Student: The target is the LPS export ABC transporter periplasmic protein LptC, from the Bacteroidota/Chlorobiota group.

Target sequence: MKKIIFIFCVITAACQQESNIPQQKLALENMQQMPNHTSWNFSMVFMDSSRTKTKLSAKLARVYEQRQETLLDTNVVVEFMNENSKRVAILTADSAKVDDKTRNMFAYGKVKVVSDSTHTTMTTTLLMWNNQTQKLTTTEKVHIVSPSEVIDGTGMESDQYLKNYKIFKVSGIKNP

Starting minibinder: MSFIFEEEEDDDDDNGEGIYYLEFEHNGKEYTIQLRAPKGVRNNFPLQLLFSFFSYKSFLKQLQ

Co-folded model of the target and the binder:
Amino acid sequence: MKKIIFIFCVITAACQQESNIPQQKLALENMQQMPNHTSWNFSMVFMDSSRTKTKLSAKLARVYEQRQETLLDTNVVVEFMNENSKRVAILTADSAKVDDKTRNMFAYGKVKVVSDSTHTTMTTTLLMWNNQTQKLTTTEKVHIVSPSEVIDGTGMESDQYLKNYKIFKVSGIKNP
Amino acid sequence: MSFIFEEEEDDDDDNGEGIYYLEFEHNGKEYTIQLRAPKGVRNNFPLQLLFSFFSYKSFLKQLQ
């Protein structure tokens, strides 16, 4: 039996690898800078004697040991409770960072702090916990609403309860 | 204009240690760890977060 096999060689012009080269480089660089740990739908509950004291949540938590930081992305919510497990304050933001070197903490984007103990609400675009001074600070525009006043200003320093605060440059004040 | 209220924060620092717990989720699994921290953490919300993050990171290293 004679079988004749015609091999039809189709020579294809080689090109079109350029779309992969930049993506491969970016992927390799991202792998070298990837977080040591990643958690989706992240949550933490800090408890004292079986009572919830602080709840934290975010869509994404990433730990970067080489950079000594932890990043929280998307829908950051922090709730603080009293001895009776009732909320006394809440912070919301688009994202947050913990800097391990300084132990400073940062909240970014649509930052809102509600203190239930002082009935005070503060909004800004960036808020820092300064670990050296033990104060909440910002250099950005702030909007503060309390039972006694509504303040617009630039720059603020406060305790964690929005009980004792200083506005560096006041731009507007109203009685509620 | 006079409406910046300035009061000294009450200092509730306790020199002893307390026992606290941290619950967290990592890779779809829940963990509970016991912490020892100064009792002053009870009254300082940022310190609660700091202790929680450091405890979380330390525990994650043990899982590697």
């Amino acid at each position: 039996m004679k079988k004749i096999i015609f091999i039809f060689c189709v020579i294809t012009a080689a090109c079109q690898q350029e779309s992969n080269i930049p993506q491969q480089k970016l992927a390799l660089e991202n792998m070298q800078q990837m977080p040591n740990h990643t958690s989706w739908n992240f949550s933490m509950v800090f408890m004292d004697s079986s009572r919830t004291k602080t709840k934290l949540s975010a869509k994404l938590a990433r730990v970067y040991e080489q950079r000594q930081e932890t990043l929280l992305d998307t829908n950051v919510v922090v709730e603080f409770m009293n001895e009776n497990s009732k909320r006394v304050a809440i912070l919301t933001a688009d994202s947050a960072k913990v800097d391990d070197k300084t132990r400073n903490m940062f909240a970014y984007g649509k930052v809102k702090v509600v203190s239930d103990s002082t009935h005070t609400t503060m909004t800004t675009t960036l808020l820092m916990w300064n670990n050296q001074t033990q104060k909440l600070t910002t250099t950005e525009k702030v909007h503060i609403v309390s039972p006694s006043e509504v303040i617009d200003g630039t720059g603020m320093e406060s305790d964690q309860y929005l009980k004792n605060y200083k506005i560096f440059k006041v731009s507007g004040i109203k009685n509620p | 204009m006079s409406f910046i209220f300035e009061e000294e924060e009450d200092d509730d620092d306790d020199n002893g240690e307390g026992i606290y717990y941290l619950e967290f989720e990592h890779n779809g699994k829940e963990y509970t760890i016991q912490l020892r921290a100064p009792k002053g953490v009870r009254n300082n919300f940022p310190l609660q977060l700091l202790f929680s993050f450091f405890s979380y990171k330390s525990f994650l290293k043990q899982l590697q």

Every structure and outcome here comes from prediction rather than measurement.

The first candidate is E6Y, at a binder loop glutamate with no steady target contact. What is the predicted verdict?

Tutor: Strongly detrimental. The binder can no longer be placed on the target with confidence, and the contacts don't explain why. The starting design remains the incumbent.

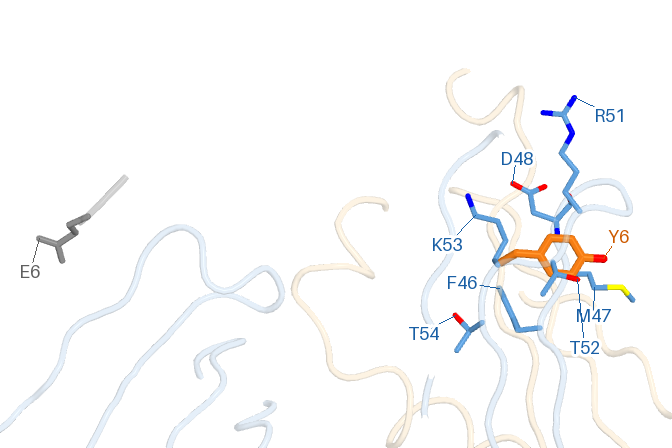
E6Y overlaid on the earlier pose near target Phe46, Asp48 and Lys53, with the old side chain gray, the new one orange and target residues blue. Throughout, dashed lines are the polar contacts of just the one model drawn; the discussion ignores those that don't recur across predictions.

Student: Would E6D, at the same loop position, outcompete the incumbent for the target?

Tutor: No, it is predicted to lose badly. Asp6 makes no steady contact either, but the pose shifts, separating binder Leu35, Pro46 and Leu49 from target Phe46, Gln160 and Thr54, respectively. Keeping the charge is apparently not enough here.

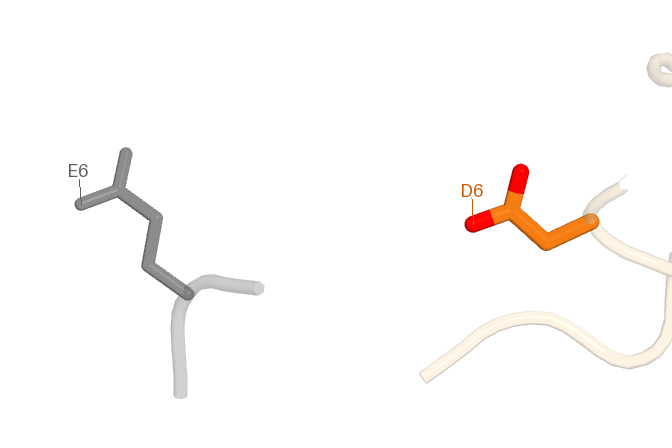
E6D, with the old binder overlaid on the new pose and no target residue close enough to draw.

Student: Binder Pro46, early in the second helix, rests against target Trp129 and Gln160. What is the expected outcome of P46N?

Tutor: Binding is likely much impaired relative to the incumbent, and no reliable pose emerges. A small polar amide may be a poor partner for the tryptophan's ring.

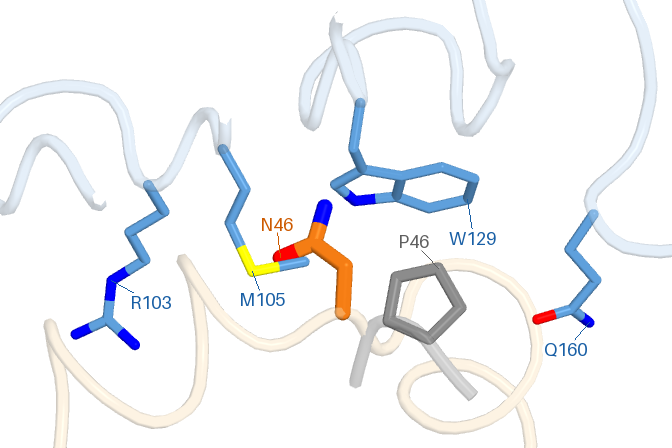
P46N overlaid on the earlier pose, with target Arg103, Met105, Trp129 and Gln160.

Student: Binder Phe3 lies in a loop without lasting target contact. Does F3W enhance predicted binding?

Tutor: No, it sharply reduces it, leaving the binder's placement uncertain. The contacts offer no explanation.

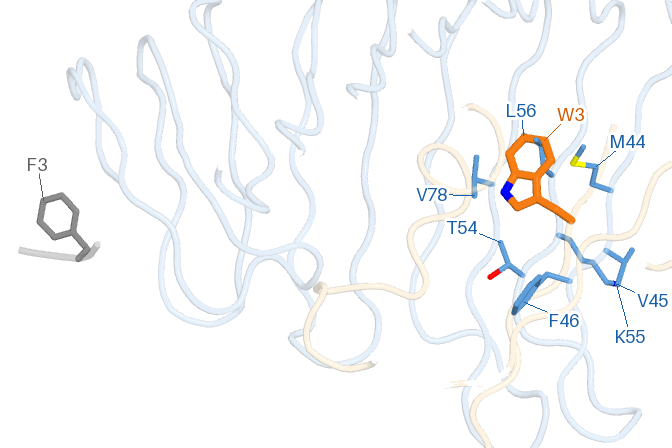
F3W overlaid on the earlier pose near target Met44, Phe46, Thr54 and Leu56.

Student: Binder Ser52, in the second helix, touches target Met44. True or false: S52W strengthens binding.

Tutor: False; predicted binding gets far weaker. Trp52 reaches target Phe46 and Thr54 as well as Met44, but the pose shifts. Binder Glu25 loses its backbone hydrogen bond with target Ser43, while binder Leu35 and Leu49 lose target Phe46 and Thr54, respectively. The bulky ring probably crowds out existing packing.

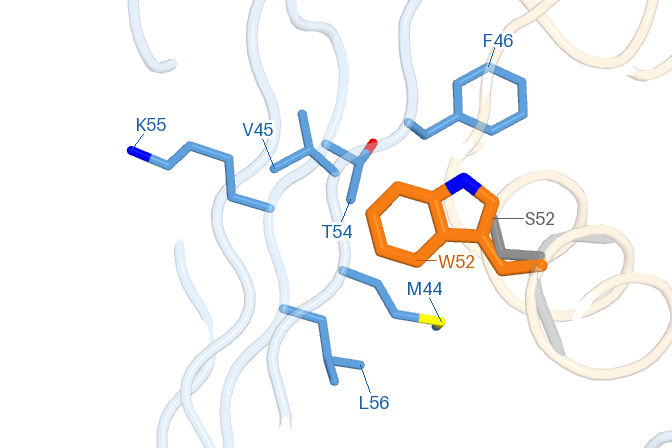
S52W beside target Met44, Phe46, Thr54 and Leu56.

Student: Binder Glu25, in the first strand, pairs backbone to backbone with target Ser43. What would you expect E25T to do to binding, if anything?

Tutor: Probably strengthen it. Thr25 keeps that pairing, adds hydrogen bonds to the backbone of target Asn41 and Ser43, and bonds to target Ser39 through its own backbone. Elsewhere, binder Tyr56 loses target Met44, and binder Lys61 loses target Glu65. Threonine favors strands, and its short hydroxyl side chain plausibly suits the target's exposed backbone. This candidate becomes the incumbent.

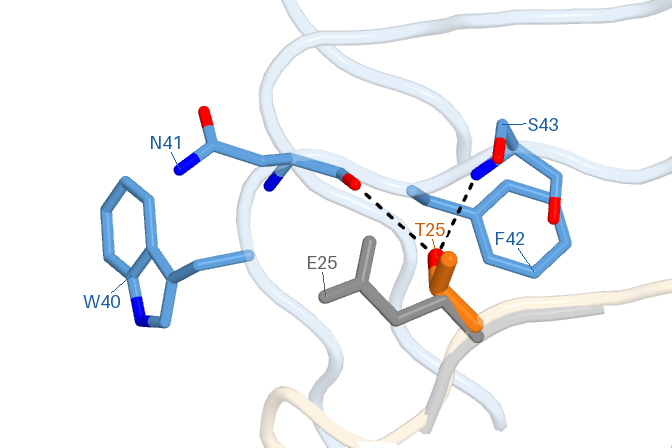
E25T beside target Trp40, Asn41, Phe42 and Ser43.

Student: In the binder's second helix, Leu49 nestles among target Thr54, Leu56, Val78, Phe80 and Met105, while Tyr56 touches target Phe42. What is the verdict on L49A with Y56V?

Tutor: Neutral in the prediction, so neither is kept. Ala49 only grazes target Met44, and Val56 still meets target Phe42. Binder His26 gains a hydrogen bond to target Ser39 as Thr25 loses its own, and binder Asn27 bonds to the backbone of target Thr38 and Trp40. These gains may offset the lost packing, but the mutations' effects can't be separated.

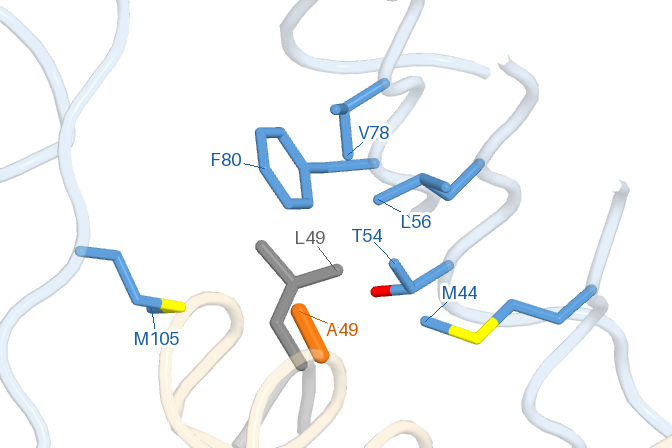
L49A among target Met44, Thr54, Leu56, Val78, Phe80 and Met105.

Student: Binder Tyr21, in the first strand, pairs with the backbone of target Met47 and touches Met47 and Ser49. Binder Phe45, opening the second helix, contacts target Phe80, Met81, Val88 and Tyr161, and its backbone bonds to target Gln160. Would Y21T with F45P outcompete the incumbent?

Tutor: Yes, the prediction suggests it would. Thr21 keeps the pairing and packing with target Met47, while Pro45 retains just target Phe80 and Tyr161. Binder Phe53 gains target Phe42, and binder Thr25 loses its bond to target Ser39. Threonine suits a strand and proline a helix start, so either might steady the fold, though neither can be credited alone. Both join E25T in the incumbent.

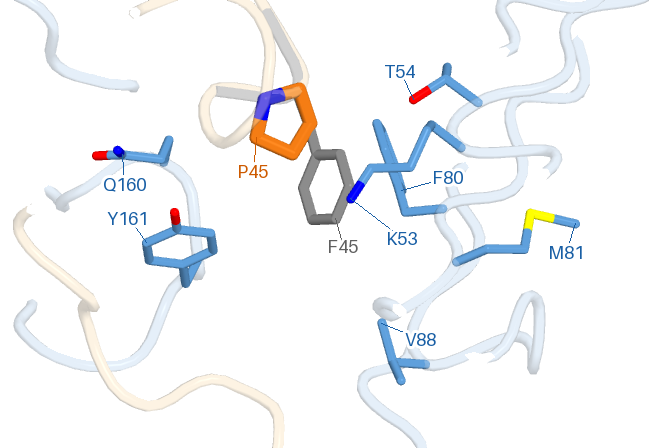
F45P near target Phe80, Met81, Val88, Gln160 and Tyr161.

Student: Binder Phe24, in the first strand, leans on target Met44, while loop residue Glu6 has no steady partner. How is E6D with F24R expected to compare with the incumbent?

Tutor: Binding is likely much impaired. Arg24 still touches target Met44, Asp6 stays unengaged, and binder Asn44 gains target Gln160. A charge beside methionine may be unfavorable, but E6D alone is very damaging in the starting design, so F24R need not be the cause.

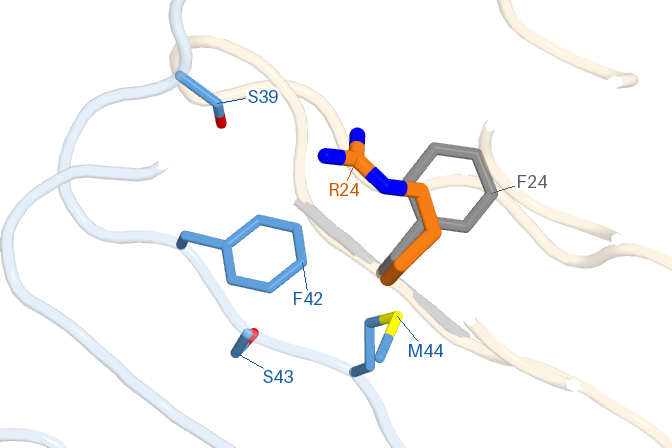
F24R beside target Ser39, Phe42, Ser43 and Met44.

Student: In the incumbent, loop residue Glu7 has no stable target contact, and Pro46 meets target Trp129 and Gln160. Does E7D with P46F enhance binding?

Tutor: No, predicted binding is about the same. Asp7 finds no steady partner, while Phe46 keeps proline's contacts and adds target Phe80, Met105 and Leu136. Binder His26 and Tyr56 gain hydrogen bonds to target Ser39, and binder Asn44 meets target Trp129, but binder Arg42 stops packing against target Asp48. Neither mutation is kept.

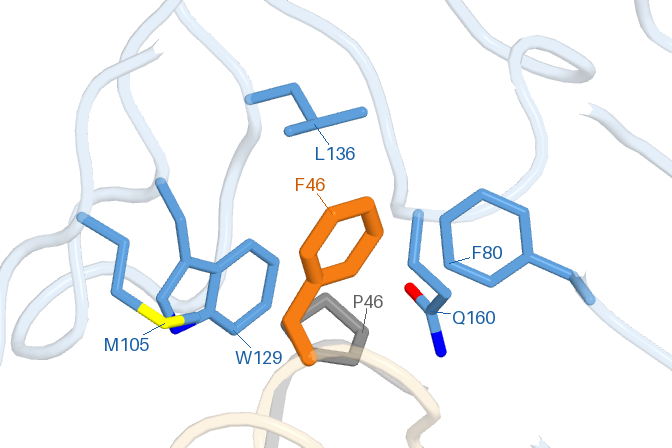
P46F among target Phe80, Met105, Trp129, Leu136 and Gln160.

Student: True or false: E7D alone, at that unengaged loop position, strengthens binding.

Tutor: False; modelled binding is essentially unchanged. Asp7 merely brushes target Glu83, presumably too lightly to matter.

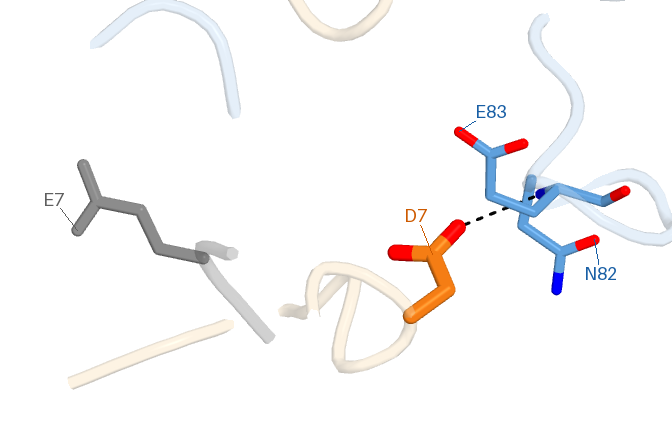
E7D, with the old binder overlaid on the new pose, near target Asn82 and Glu83.

Student: And what would you expect from P46F alone, replacing the proline against target Trp129 and Gln160?

Tutor: Probably no change in binding. Phe46 again adds target Phe80, Met105 and Leu136, with the same gains and loss elsewhere. Since proline and phenylalanine both serve and asparagine doesn't, this patch seems to prefer a nonpolar partner without rewarding extra size. The incumbent keeps Pro46.

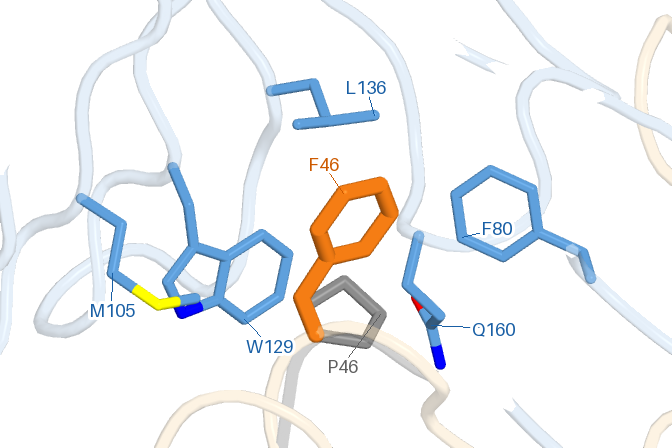
P46F with target Phe80, Met105, Trp129, Leu136 and Gln160.

Student: Binder Tyr20, in the first strand, lies against target Phe46 and Asp48. Your verdict on Y20F?

Tutor: Predicted to be neutral. Phe20 holds the same partners, suggesting that the ring does the packing and the hydroxyl adds little.

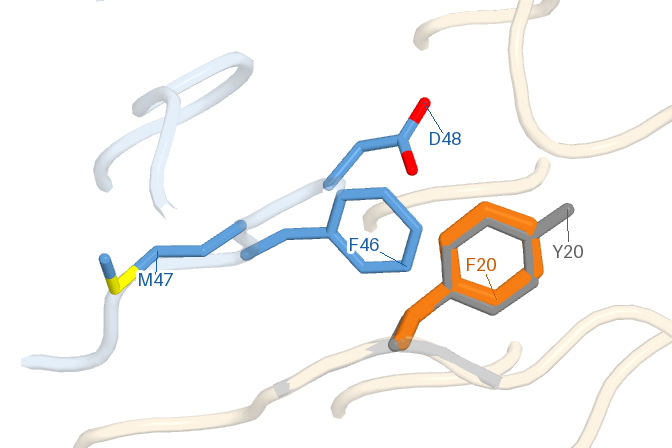
Y20F beside target Phe46, Met47 and Asp48.

Student: Along that strand, binder His26 lightly touches target His37, Thr38 and Ser39. Would H26Y together with Y20F outcompete the incumbent?

Tutor: Plausibly not; they are predicted to be evenly matched. Phe20 again meets target Phe46 and Asp48, and Tyr26 hydrogen-bonds to target His37. That bond may do little more than replace one with water.

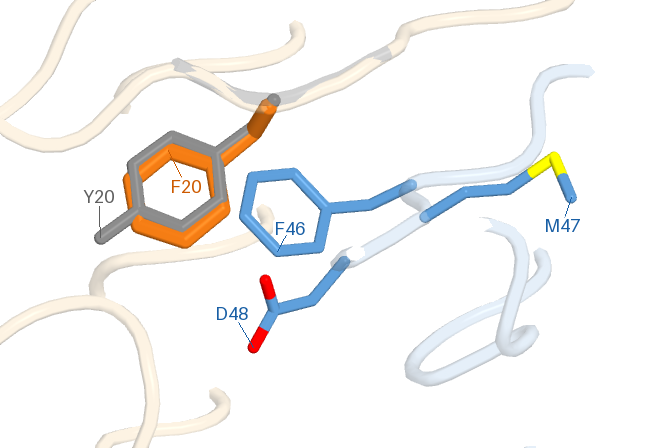
Y20F with target Phe46, Met47 and Asp48.

Student: Binder Leu60, late in the second helix, contacts target His37. What is the expected outcome of L60V?

Tutor: Likely comparable to the incumbent. Val60 still reaches that histidine, and binder Lys61 regains target Glu65. A smaller nonpolar side chain seems sufficient here.

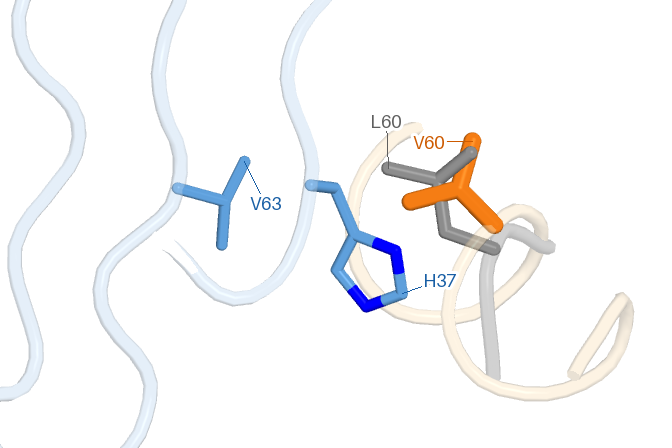
L60V near target His37 and Val63.

Student: In the binder's first strand, Glu23 pairs with the backbone of target Val45 and touches target Met47, while His26 skims target His37, Thr38 and Ser39. Does E23K with H26Y enhance binding?

Tutor: No, computed binding is essentially unaltered. Lys23 preserves the glutamate's contacts, and Tyr26 again bonds to target His37. The charge reversal is probably tolerated because backbone pairing doesn't depend on charge, and either long side chain can lie against methionine.

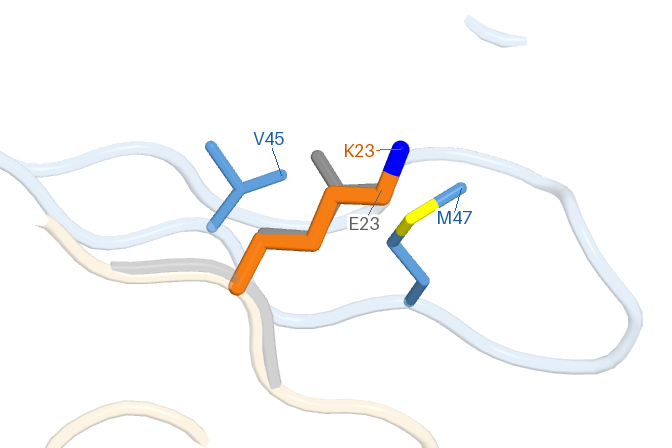
E23K beside target Val45 and Met47.

Student: Binder Tyr56 rests on target Phe42 from within the second helix. True or false: Y56P strengthens binding.

Tutor: False; binding is predicted to get far weaker, with no trustworthy pose. Valine is tolerated here alongside L49A, so losing the ring is an unlikely explanation. Proline lacks the backbone amide hydrogen needed in mid-helix and probably disrupts it.

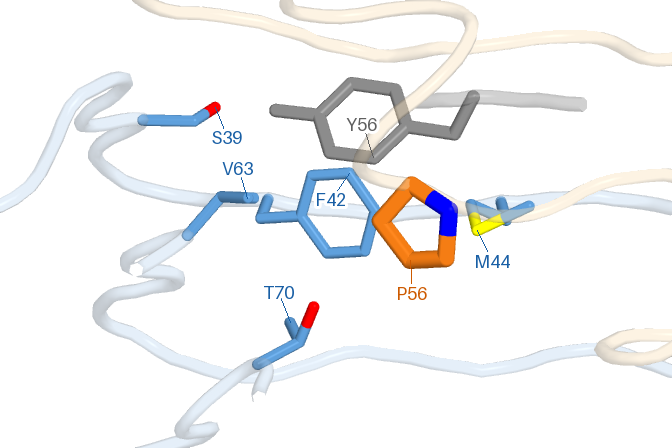
Y56P overlaid on the earlier pose near target Ser39, Phe42 and Met44.

Student: Binder Asn44, in the loop before that helix, hydrogen-bonds to target Gln134. What would you expect N44H to do to binding?

Tutor: Probably nothing. His44 keeps the bond and adds packing against target Trp129 and Gln160. The contacts don't explain why this brings no gain.

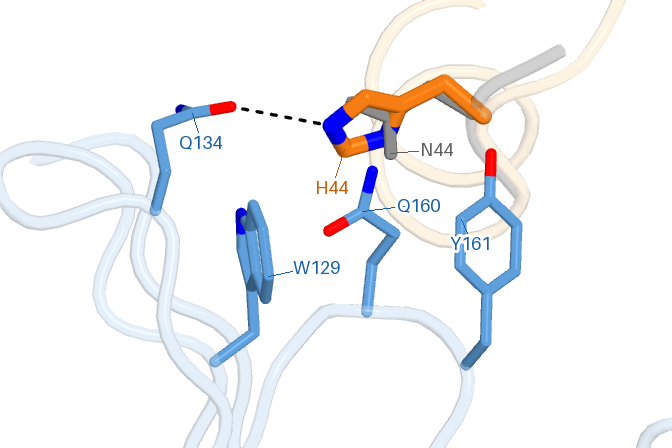
N44H near target Trp129, Gln134, Gln160 and Tyr161.

Student: Binder Leu50, in the second helix, touches target Arg103 and Met105, while binder Glu7 still lacks a steady partner. What is the verdict on E7D with L50Y?

Tutor: Neutral, by prediction. Asp7 stays unengaged, and Tyr50 keeps only target Arg103. Binder Asn43 and Pro45 lose their contacts with target Tyr161, and binder Phe54 loses target Arg103. The interface seems able to absorb these losses, and the incumbent stands.

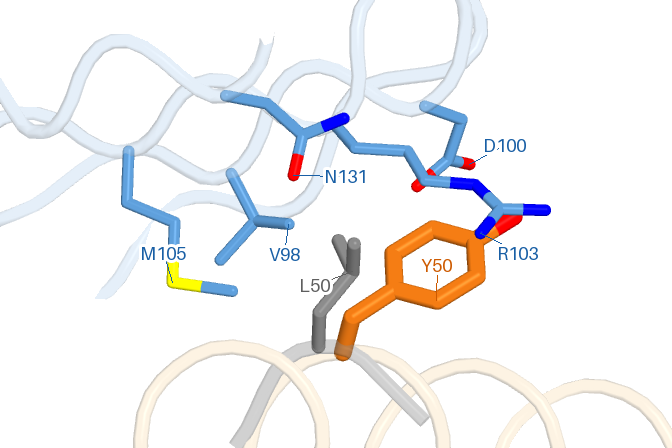
L50Y near target Val98, Asp100, Arg103, Met105 and Asn131.

Student: Which design is best overall?

Tutor: The one carrying Y21T, E25T and F45P. It is predicted to bind better than the start, and its interface is modelled with confidence.

Final sequence: MSFIFEEEEDDDDDNGEGIYTLEFTHNGKEYTIQLRAPKGVRNNPPLQLLFSFFSYKSFLKQLQ

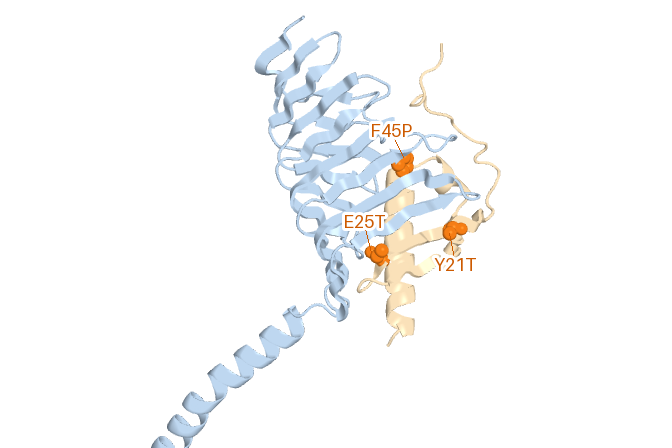
The whole final complex, with the target pale blue, the binder pale orange and the side chains from Y21T, E25T and F45P as orange spheres.

Student: What does this target want from a binder?

Tutor: The predictions favor a strand paired with the target's own, plus a helix presenting nonpolar side chains. Binder positions 21, 23 and 25 pair with the backbone of target Met47, Val45 and Ser43. Threonine at 25 adds hydrogen bonds, while 23 appears to accept either charge. Binder Tyr20, Leu22, Phe24, Leu35 and Val41 cover target Met44 and Phe46.

On the helix, the predictions favor a nonpolar residue at 46 against target Trp129 and a small one at 52. Binder Leu49 and Phe53 fill the hydrophobic surface around target Leu56, although alanine at 49 is tolerated alongside Y56V. Binder Arg42 and Lys57 form salt bridges with target Asp48 and Asp100, but no candidate tests them. Proline at 45 and threonine at 21 are favored as a pair.

The predictions argue against tryptophan at binder position 52, asparagine at 46 and proline in mid-helix. They also caution against treating binder Phe3 and Glu6 as free to change because they lack contacts, or assuming that more contacts mean a better design.